Designing a minibinder against a bacterial toxin domain

The surface this binder covers combines a stretch of strands with neighbouring helices and loops. It offers tryptophan and phenylalanine rings, backbone groups available for hydrogen bonding, and several positively charged side chains. It belongs to a bacterial polymorphic toxin type 47 domain-containing protein, and the binder is a helical minibinder of 87 residues. All structures here are computed, and every outcome reflects a predicted interface score rather than a measured affinity.

Target sequence, possibly one domain of the protein: MWVHNCKTALRYTLKPQDLDWRGTGKTWRDAVDLAFKKTGVNKEEFSASKWAKDENGKSFPVEWRSKNGAEVSIDYPHYGVDRNGNWASGPDAPHVGWQTPGKNNTVGHIILDEVPFGRPRNK

Starting binder sequence: GDDDDDDEDESEDDLEFLRFFYRELRETKGKGVDVSNMSSSELKRKIDAFFQQSASYLTLFFDYVFGEIDFEAFRRRLAAIQRALAQ

The predicted pose of the binder on its target:
């Protein structure tokens, strides 16, 4: 039996459409699959728009976009505060993001214990 | 402007892996493909085109690259995907 750490409190405030999967045993692969479903757009309509490397230097797709503006992404923790010190960025934990198409889209996140790769933090 | 890390970040090992993967995708057509002069960007685009034909290729890519299956299982599944698409 191994010991779980307690969840670290996020500075990011979860939205109603977000999911916090930390401590559940669900994986980044499970999250990517759900994220595609949440967009409402078939996987085959997406193109890999960004690739990144894992810790061993191997290339993996980490951002997918459809022509109608849907997106799925694999991200490292974000950091960002405004000039008053209030959190002004996405989740400060590993996550998969999803975005429905169109200009009135919904943006959601699936918070994870870990991701093996993600979009570069500096860009 | 996006930052495009494909220009500078490709190691020899990563390029060889992309070449290997794309060659395997093409090998079941009965002829090899010459991958020796393909850039990393071209390989990624060609591989993504297979992902767009079937989500099963993307699942196979992740399973193999992440170490969930060995090369023999990879080849078996690849052949099964291509047989299914040919019908």
């Amino acid at each position: 039996m191994w010991v779980h750490n307690c969840k670290t409190a996020l500075r990011y405030t979860l939205k109603p459409q977000d999911l916090d999967w930390r401590g559940t045993g669900k994986t980044w692969r499970d999250a990517v699959d759900l994220a595609f479903k949440k967009t409402g757009v078939n996987k085959e309509e997406f193109s890999a728009s960004k690739w990144a490397k894992d810790e061993n230097g191997k290339s993996f797709p980490v951002e997918w976009r459809s022509k109608n503006g849907a997106e799925v992404s694999i991200d490292y923790p974000h950091y960002g505060v405004d000039r008053n010190g209030n959190w002004a960025s996405g989740p400060d934990a590993p996550h998969v993001g999803w975005q429905t198409p169109g200009k009135n889209n919904t943006v959601g996140h699936i918070i994870l214990d870990e991701v093996p790769f993600g979009r570069p933090r500096n860009k | 402007g996006d930052d495009d890390d494909d220009d500078e970040d490709e190691s020899e090992d990563d390029l060889e892996f992309l070449r290997f993967f794309y060659r395997e995708l093409r090998e079941t057509k009965g002829k090899g493909v010459d991958v020796s002069n393909m850039s990393s960007s071209e390989l990624k685009r060609k591989i993504d085109a297979f992902f767009q034909q079937s989500a099963s290729y993307l699942t196979l890519f992740f399973d193999y690259v992440f170490g969930e299956i060995d090369f023999e299982a990879f080849r078996r599944r690849l052949a099964a995907i291509q047989r299914a698409l040919a019908q």

Each trial edits the working design, meaning the best design so far, and is compared with it.

Trial 1. Problem: Binder Asp9 lies in a loop and only grazes target Lys53. What happens with threonine in place of Asp9? Solution: The design ranks about the same, and the edit is dropped. Thr9 makes no lasting contact with the target, so this position probably contributes little.

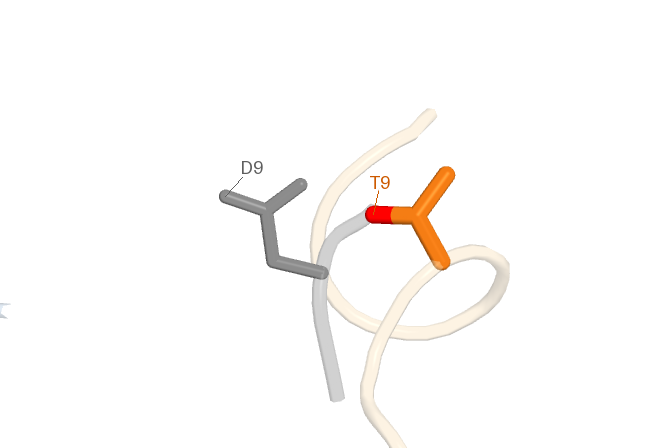
Threonine in place of Asp9, with the old binder laid onto the new pose, the old side chain gray and the new one orange; target residues, blue in close-ups, are too distant to appear. Only one of the repeated predictions is pictured each time, with dashes for its possible hydrogen bonds; only those that persist from model to model count as bonds in the text.

Trial 2. Problem: Binder Asp48, in helix 2, rests against target Ser47 and Ala48 and hydrogen-bonds to the latter's backbone. How does glutamine in place of Asp48 fare? Solution: It scores far below the working design and is discarded. The binder can no longer be placed reliably. The backbone bond may need aspartate's short reach or its charge, both of which glutamine changes.

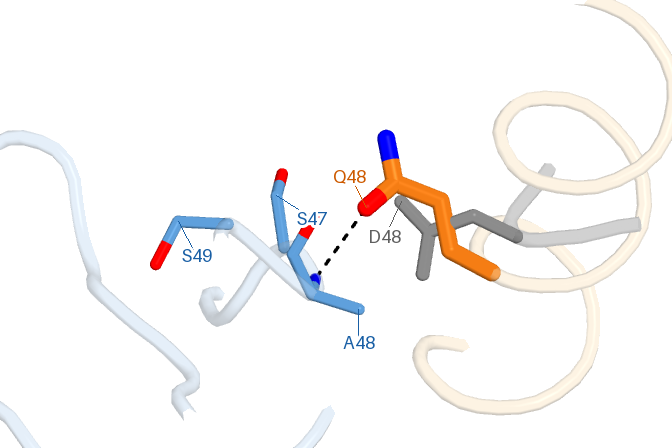
Glutamine in place of Asp48, beside target Ser47, Ala48 and Ser49.

Trial 3. Problem: Binder Asp14, in helix 1, forms a salt bridge with target Lys53, touches Lys58 and Ser59, and hydrogen-bonds to that serine's backbone and side chain. What follows from isoleucine in place of Asp14? Solution: The variant ranks far worse, so Asp14 stays. No dependable pose emerges, plausibly because a hydrocarbon side chain cannot supply those polar bonds.

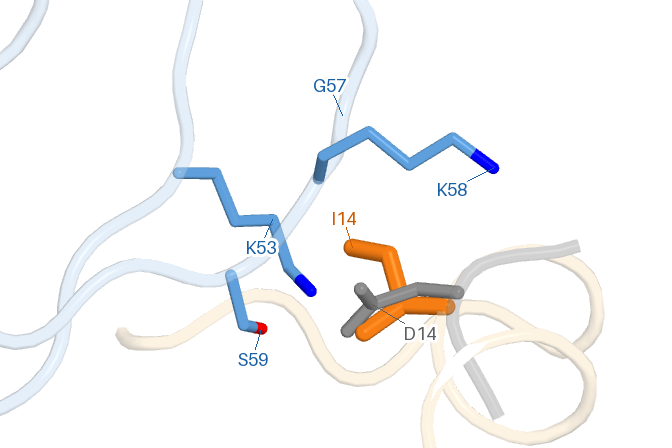
Isoleucine in place of Asp14, laid onto the earlier pose near target Lys53, Gly57, Lys58 and Ser59.

Trial 4. Problem: Binder Ala55, in helix 3, touches target Lys43. What does histidine in place of Ala55 do? Solution: The modelled interface improves, and His55 joins the working design. It keeps the contact with target Lys43, hydrogen-bonds to that residue's backbone and reaches Phe36. The ring appears to fill space that alanine leaves empty.

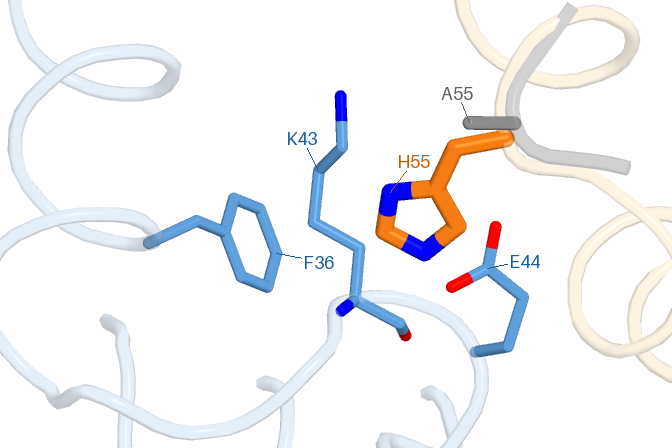
Histidine in place of Ala55, with target Phe36, Lys43 and Glu44.

Trial 5. Problem: Binder Asp14 now lies against target Gly57, Lys58 and Ser59, with both hydrogen bonds to the serine. How does glutamate in place of Asp14 compare? Solution: It comes out far behind in the prediction and is not kept. The binder's placement becomes uncertain. Since the charge is unchanged, the extra methylene probably spoils the hydrogen-bond geometry.

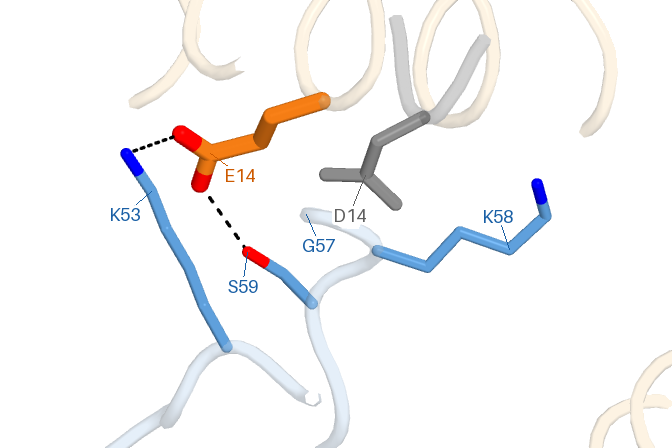
Glutamate in place of Asp14, near target Lys53, Gly57, Lys58 and Ser59.

Trial 6. Problem: Binder Lys44, in helix 2, leans on target Trp51, while binder Phe61, in helix 3, meets target Phe60. What happens with isoleucine in place of Lys44 and alanine in place of Phe61? Solution: The pair ranks far worse, and both edits are dropped. There is no trustworthy pose to inspect. Lost packing against the target's rings is a reasonable guess, but either edit could be responsible.

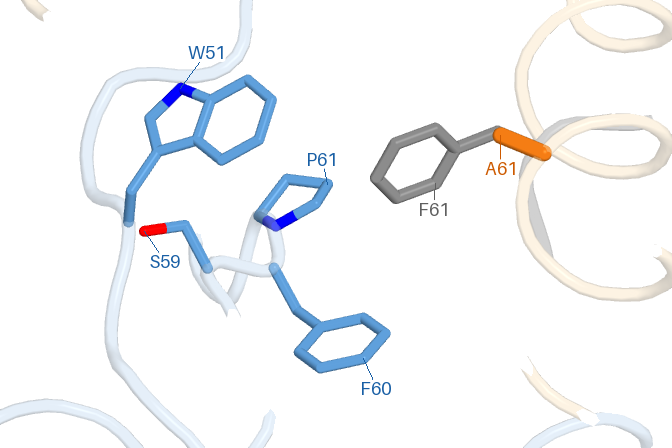
Alanine in place of Phe61, laid onto the earlier pose with target Trp51, Ser59, Phe60 and Pro61.

Trial 7. Problem: Binder Phe66, in helix 3, sits against target Trp28, Phe60 and Phe117. How does leucine in place of Phe66 fare? Solution: It scores far above the working design and is carried forward. Leu66 still touches target Trp28 and Phe60, while binder Phe62 gains target Phe117 and binder Val65 gains target Lys58. A smaller hydrophobic side chain may let its neighbours settle closer.

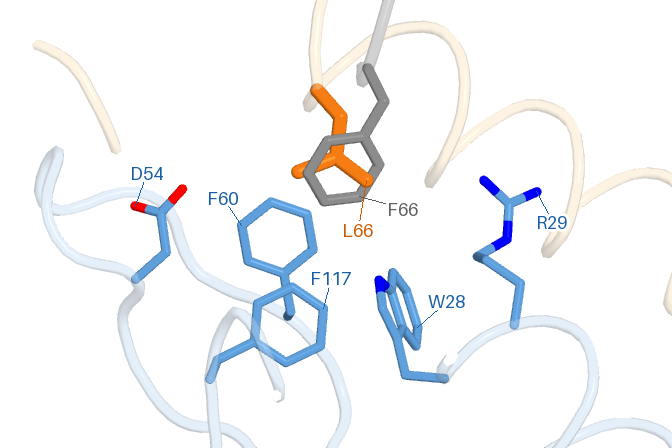
Leucine in place of Phe66, among target Trp28, Arg29, Asp54, Phe60 and Phe117.

Trial 8. Problem: Binder Lys44 still rests on target Trp51. What is the effect of tryptophan in place of Lys44? Solution: The modelled interface deteriorates sharply, and lysine stays. The prediction finds no convincing arrangement for the complex. Lysine's slender, flexible chain can lie along an aromatic face, whereas a rigid double ring may not fit here.

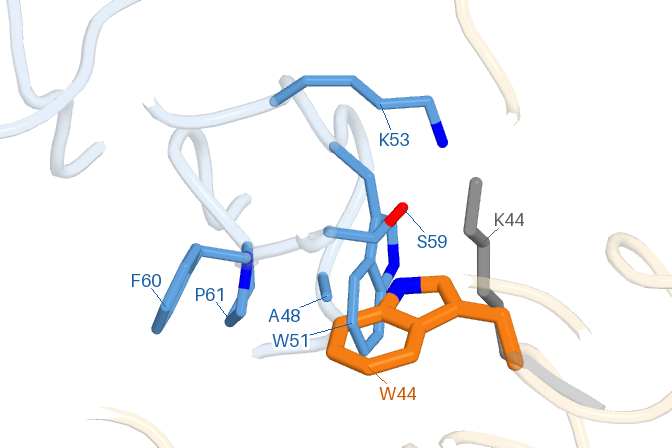
Tryptophan in place of Lys44, laid onto the earlier pose near target residues including Ala48, Trp51 and Lys53.

Trial 9. Problem: Binder Phe51, in helix 2, also contacts target Trp51. What does isoleucine in place of Phe51 do? Solution: The design ranks far worse and is set aside. Ile51 leaves the tryptophan and makes a backbone hydrogen bond to target Lys43. Binder Gln52 trades target Ser47 for Phe46, binder His55 trades target Phe36 for Val32, and binder Asp48 gains a hydrogen bond to target Trp64. Such widespread changes suggest that the phenylalanine ring helps hold the binder in position.

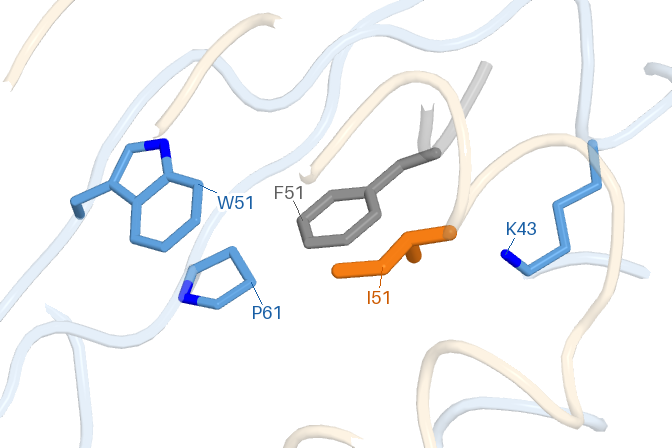
Isoleucine in place of Phe51, with target Lys43, Trp51 and Pro61.

Trial 10. Problem: Binder Phe17, in helix 1, lies against target Lys58, and binder Thr59, in helix 3, just brushes target Arg29. What follows from glutamate in place of Phe17 and aspartate in place of Thr59? Solution: The pair comes out ahead in the prediction, and both edits are kept. Glu17 forms a salt bridge with target Lys58, Asp59 forms one with target Arg29, and binder Leu66 reaches target Phe117. Complementary charge probably helps, though this trial cannot separate the two edits.

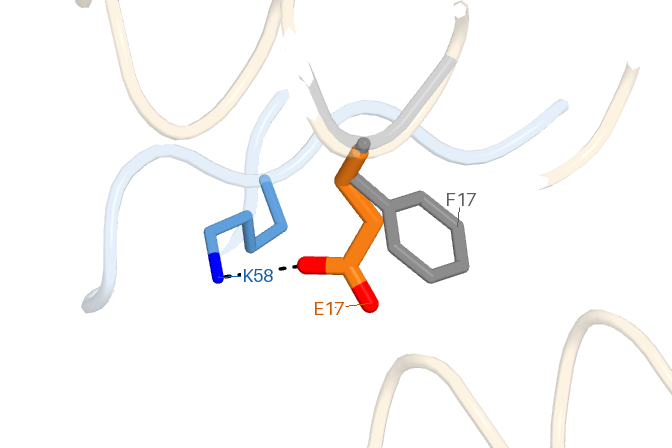
Glutamate in place of Phe17, beside target Lys58.

Trial 11. Problem: Binder Lys44 contacts target Trp51, and binder His55 contacts target Phe36 and Lys43. How do valine in place of Lys44 and isoleucine in place of His55 fare? Solution: Together they score far below the working design, which stands. Val44 still meets target Trp51, but Ile55 retains only target Lys43. Binder Leu66 loses target Phe117, while binder Asp14 regains its salt bridge with target Lys53. The lost aromatic contacts may matter, but neither edit can be singled out.

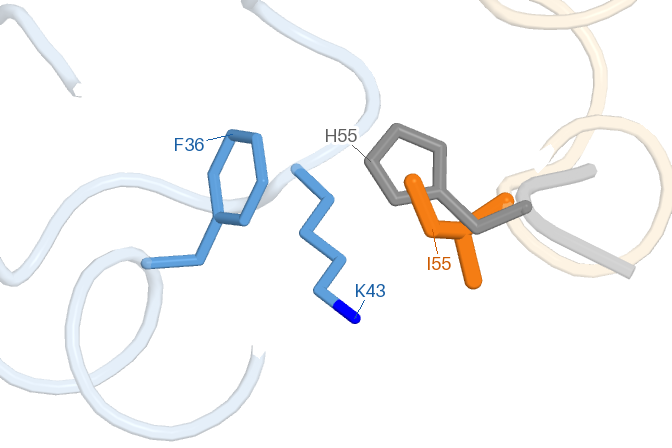
Isoleucine in place of His55, with target Phe36 and Lys43.

Trial 12. Problem: Binder Phe61 now touches target Trp51, Phe60 and Pro61. What happens with isoleucine in place of Phe61? Solution: The variant falls far behind in the prediction, so Phe61 remains. No reliable pose is found. Hydrophobicity alone seems insufficient, and spanning these three residues may take a broad, flat ring.

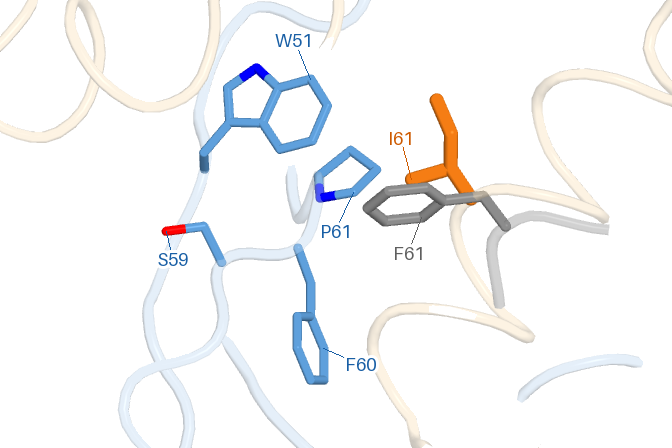
Isoleucine in place of Phe61, near target Trp51, Ser59, Phe60 and Pro61.

Trial 13. Problem: Binder Phe62, in helix 3, lies among target Trp28, Arg29, Phe60, Pro61, Trp64 and Phe117. How does methionine in place of Phe62 compare? Solution: It ranks worse and is dropped. Met62 keeps all those partners except Trp64, while binder Phe61 loses target Pro61 and binder Leu66 loses target Phe117. The flexible chain probably fills this pocket less completely than a ring.

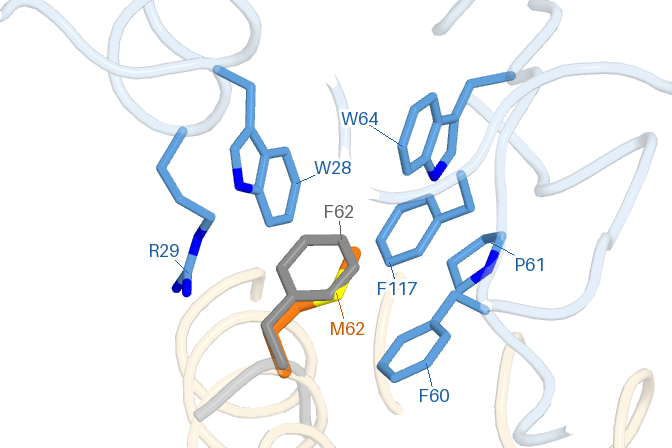
Methionine in place of Phe62, among target Trp28, Arg29, Phe60, Pro61, Trp64 and Phe117.

Trial 14. Problem: Binder Asp13, in helix 1, has only glancing contact with target Lys58. What does arginine in place of Asp13 do? Solution: The design scores about level, and Asp13 stays. Arg13 is just as marginal a contact, so the position is probably too peripheral for its charge to matter.

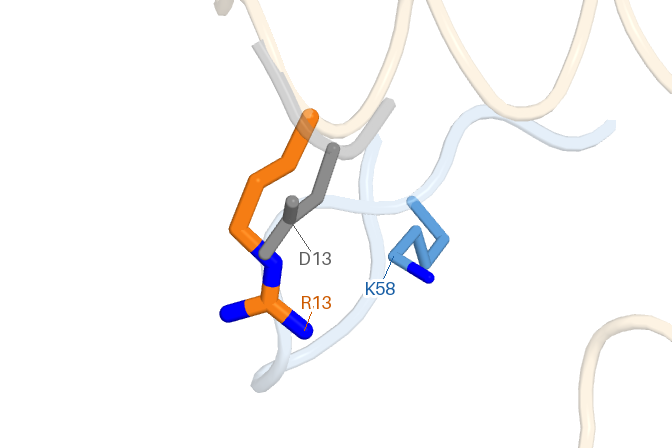
Arginine in place of Asp13, beside target Lys58.

Trial 15. Problem: Binder Phe61 spans target Trp51, Phe60 and Pro61, and binder Phe62 fills the adjoining pocket that includes target Trp28 and Trp64. What follows from histidine in place of Phe61 and tyrosine in place of Phe62? Solution: The modelled interface deteriorates greatly, and neither edit is kept. His61 hydrogen-bonds to the backbone of target Ser59 but loses Trp51 and Pro61. Tyr62 hydrogen-bonds to the backbone of target Pro61 but loses Trp64, and binder Phe51 and Leu58 now touch that proline. The new bonds apparently do not repay the lost nonpolar packing, although each edit's share is unknown.

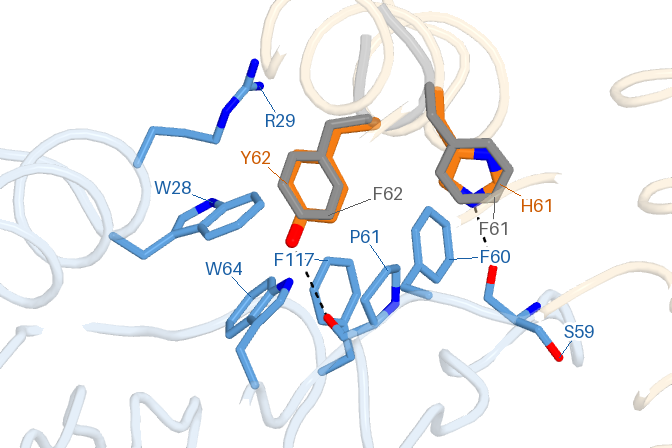
Histidine in place of Phe61 and tyrosine in place of Phe62, with target residues including Trp28, Ser59, Phe60, Pro61 and Trp64.

Trial 16. Problem: Binder Asp14 hydrogen-bonds to target Ser59, and binder Phe51 rests on target Trp51. How do tyrosine in place of Asp14 and glutamate in place of Phe51 fare? Solution: They rank far worse, leaving the working design unchanged. The pose is too uncertain to read. Either bulk at the serine or charge beside the tryptophan could explain the result.

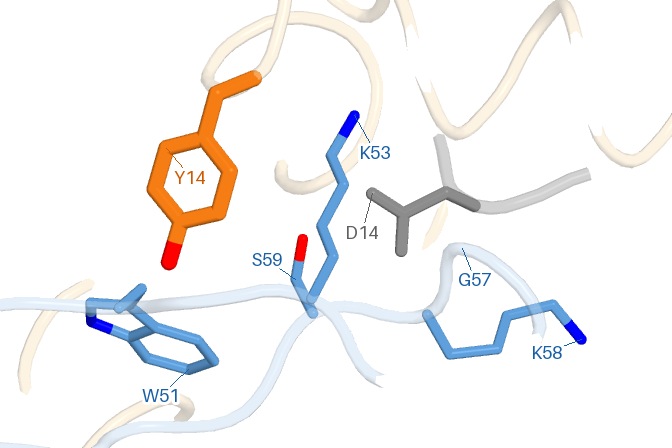
Tyrosine in place of Asp14, laid onto the earlier pose with target Trp51, Lys53, Gly57, Lys58 and Ser59.

Trial 17. Problem: Binder Glu17 has a salt bridge with target Lys58. What happens with lysine in place of Glu17? Solution: The prediction comes out about even, and Glu17 is retained. Lys17 still lies against target Lys58, without the salt bridge. That bridge therefore seems dispensable, which suggests, without proving, that binder Asp59 matters more to the gain in trial 10.

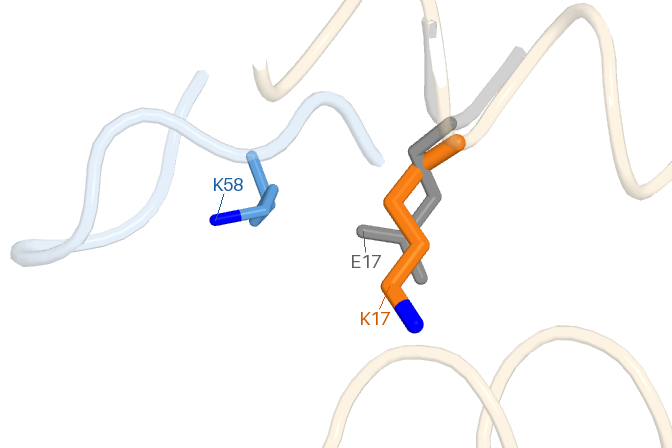
Lysine in place of Glu17, beside target Lys58.

The best design overall comes from trial 10 and scores far above the start, with a confidently predicted interface. It carries glutamate in place of Phe17, histidine in place of Ala55, aspartate in place of Thr59 and leucine in place of Phe66.

Final binder sequence: GDDDDDDEDESEDDLEELRFFYRELRETKGKGVDVSNMSSSELKRKIDAFFQQSHSYLDLFFDYVLGEIDFEAFRRRLAAIQRALAQ

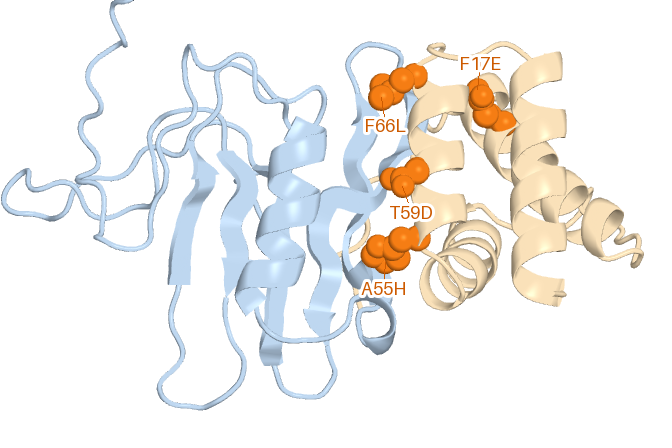
The whole final complex, with the target pale blue, the binder pale orange and side chains that differ from the start as orange spheres.

The predictions favor a binder that covers this target's aromatic surface with closely fitted nonpolar side chains. That means phenylalanine at binder positions 51 and 61, against target Trp51, and at 62, in the pocket lined by target Trp28, Phe60 and Trp64. At binder position 66 they strongly prefer leucine to phenylalanine. At 55 they prefer histidine, which reaches target Phe36, to alanine. Lysine remains the choice at binder position 44, though only tryptophan is tested there alone.

Around this core, the predictions favor short aspartates at binder positions 14 and 48, hydrogen-bonded to the target backbone at Ser59 and Ala48 respectively. Binder Asp59 and Asp63 both pair with target Arg29, although neither is tested in isolation. Binder positions 9, 13 and 17 appear tolerant. The changes to avoid, by these predictions, are lengthening or replacing the two backbone-bonding aspartates, putting a bulky ring at position 44, and exchanging the core phenylalanines for nonaromatic or more polar side chains.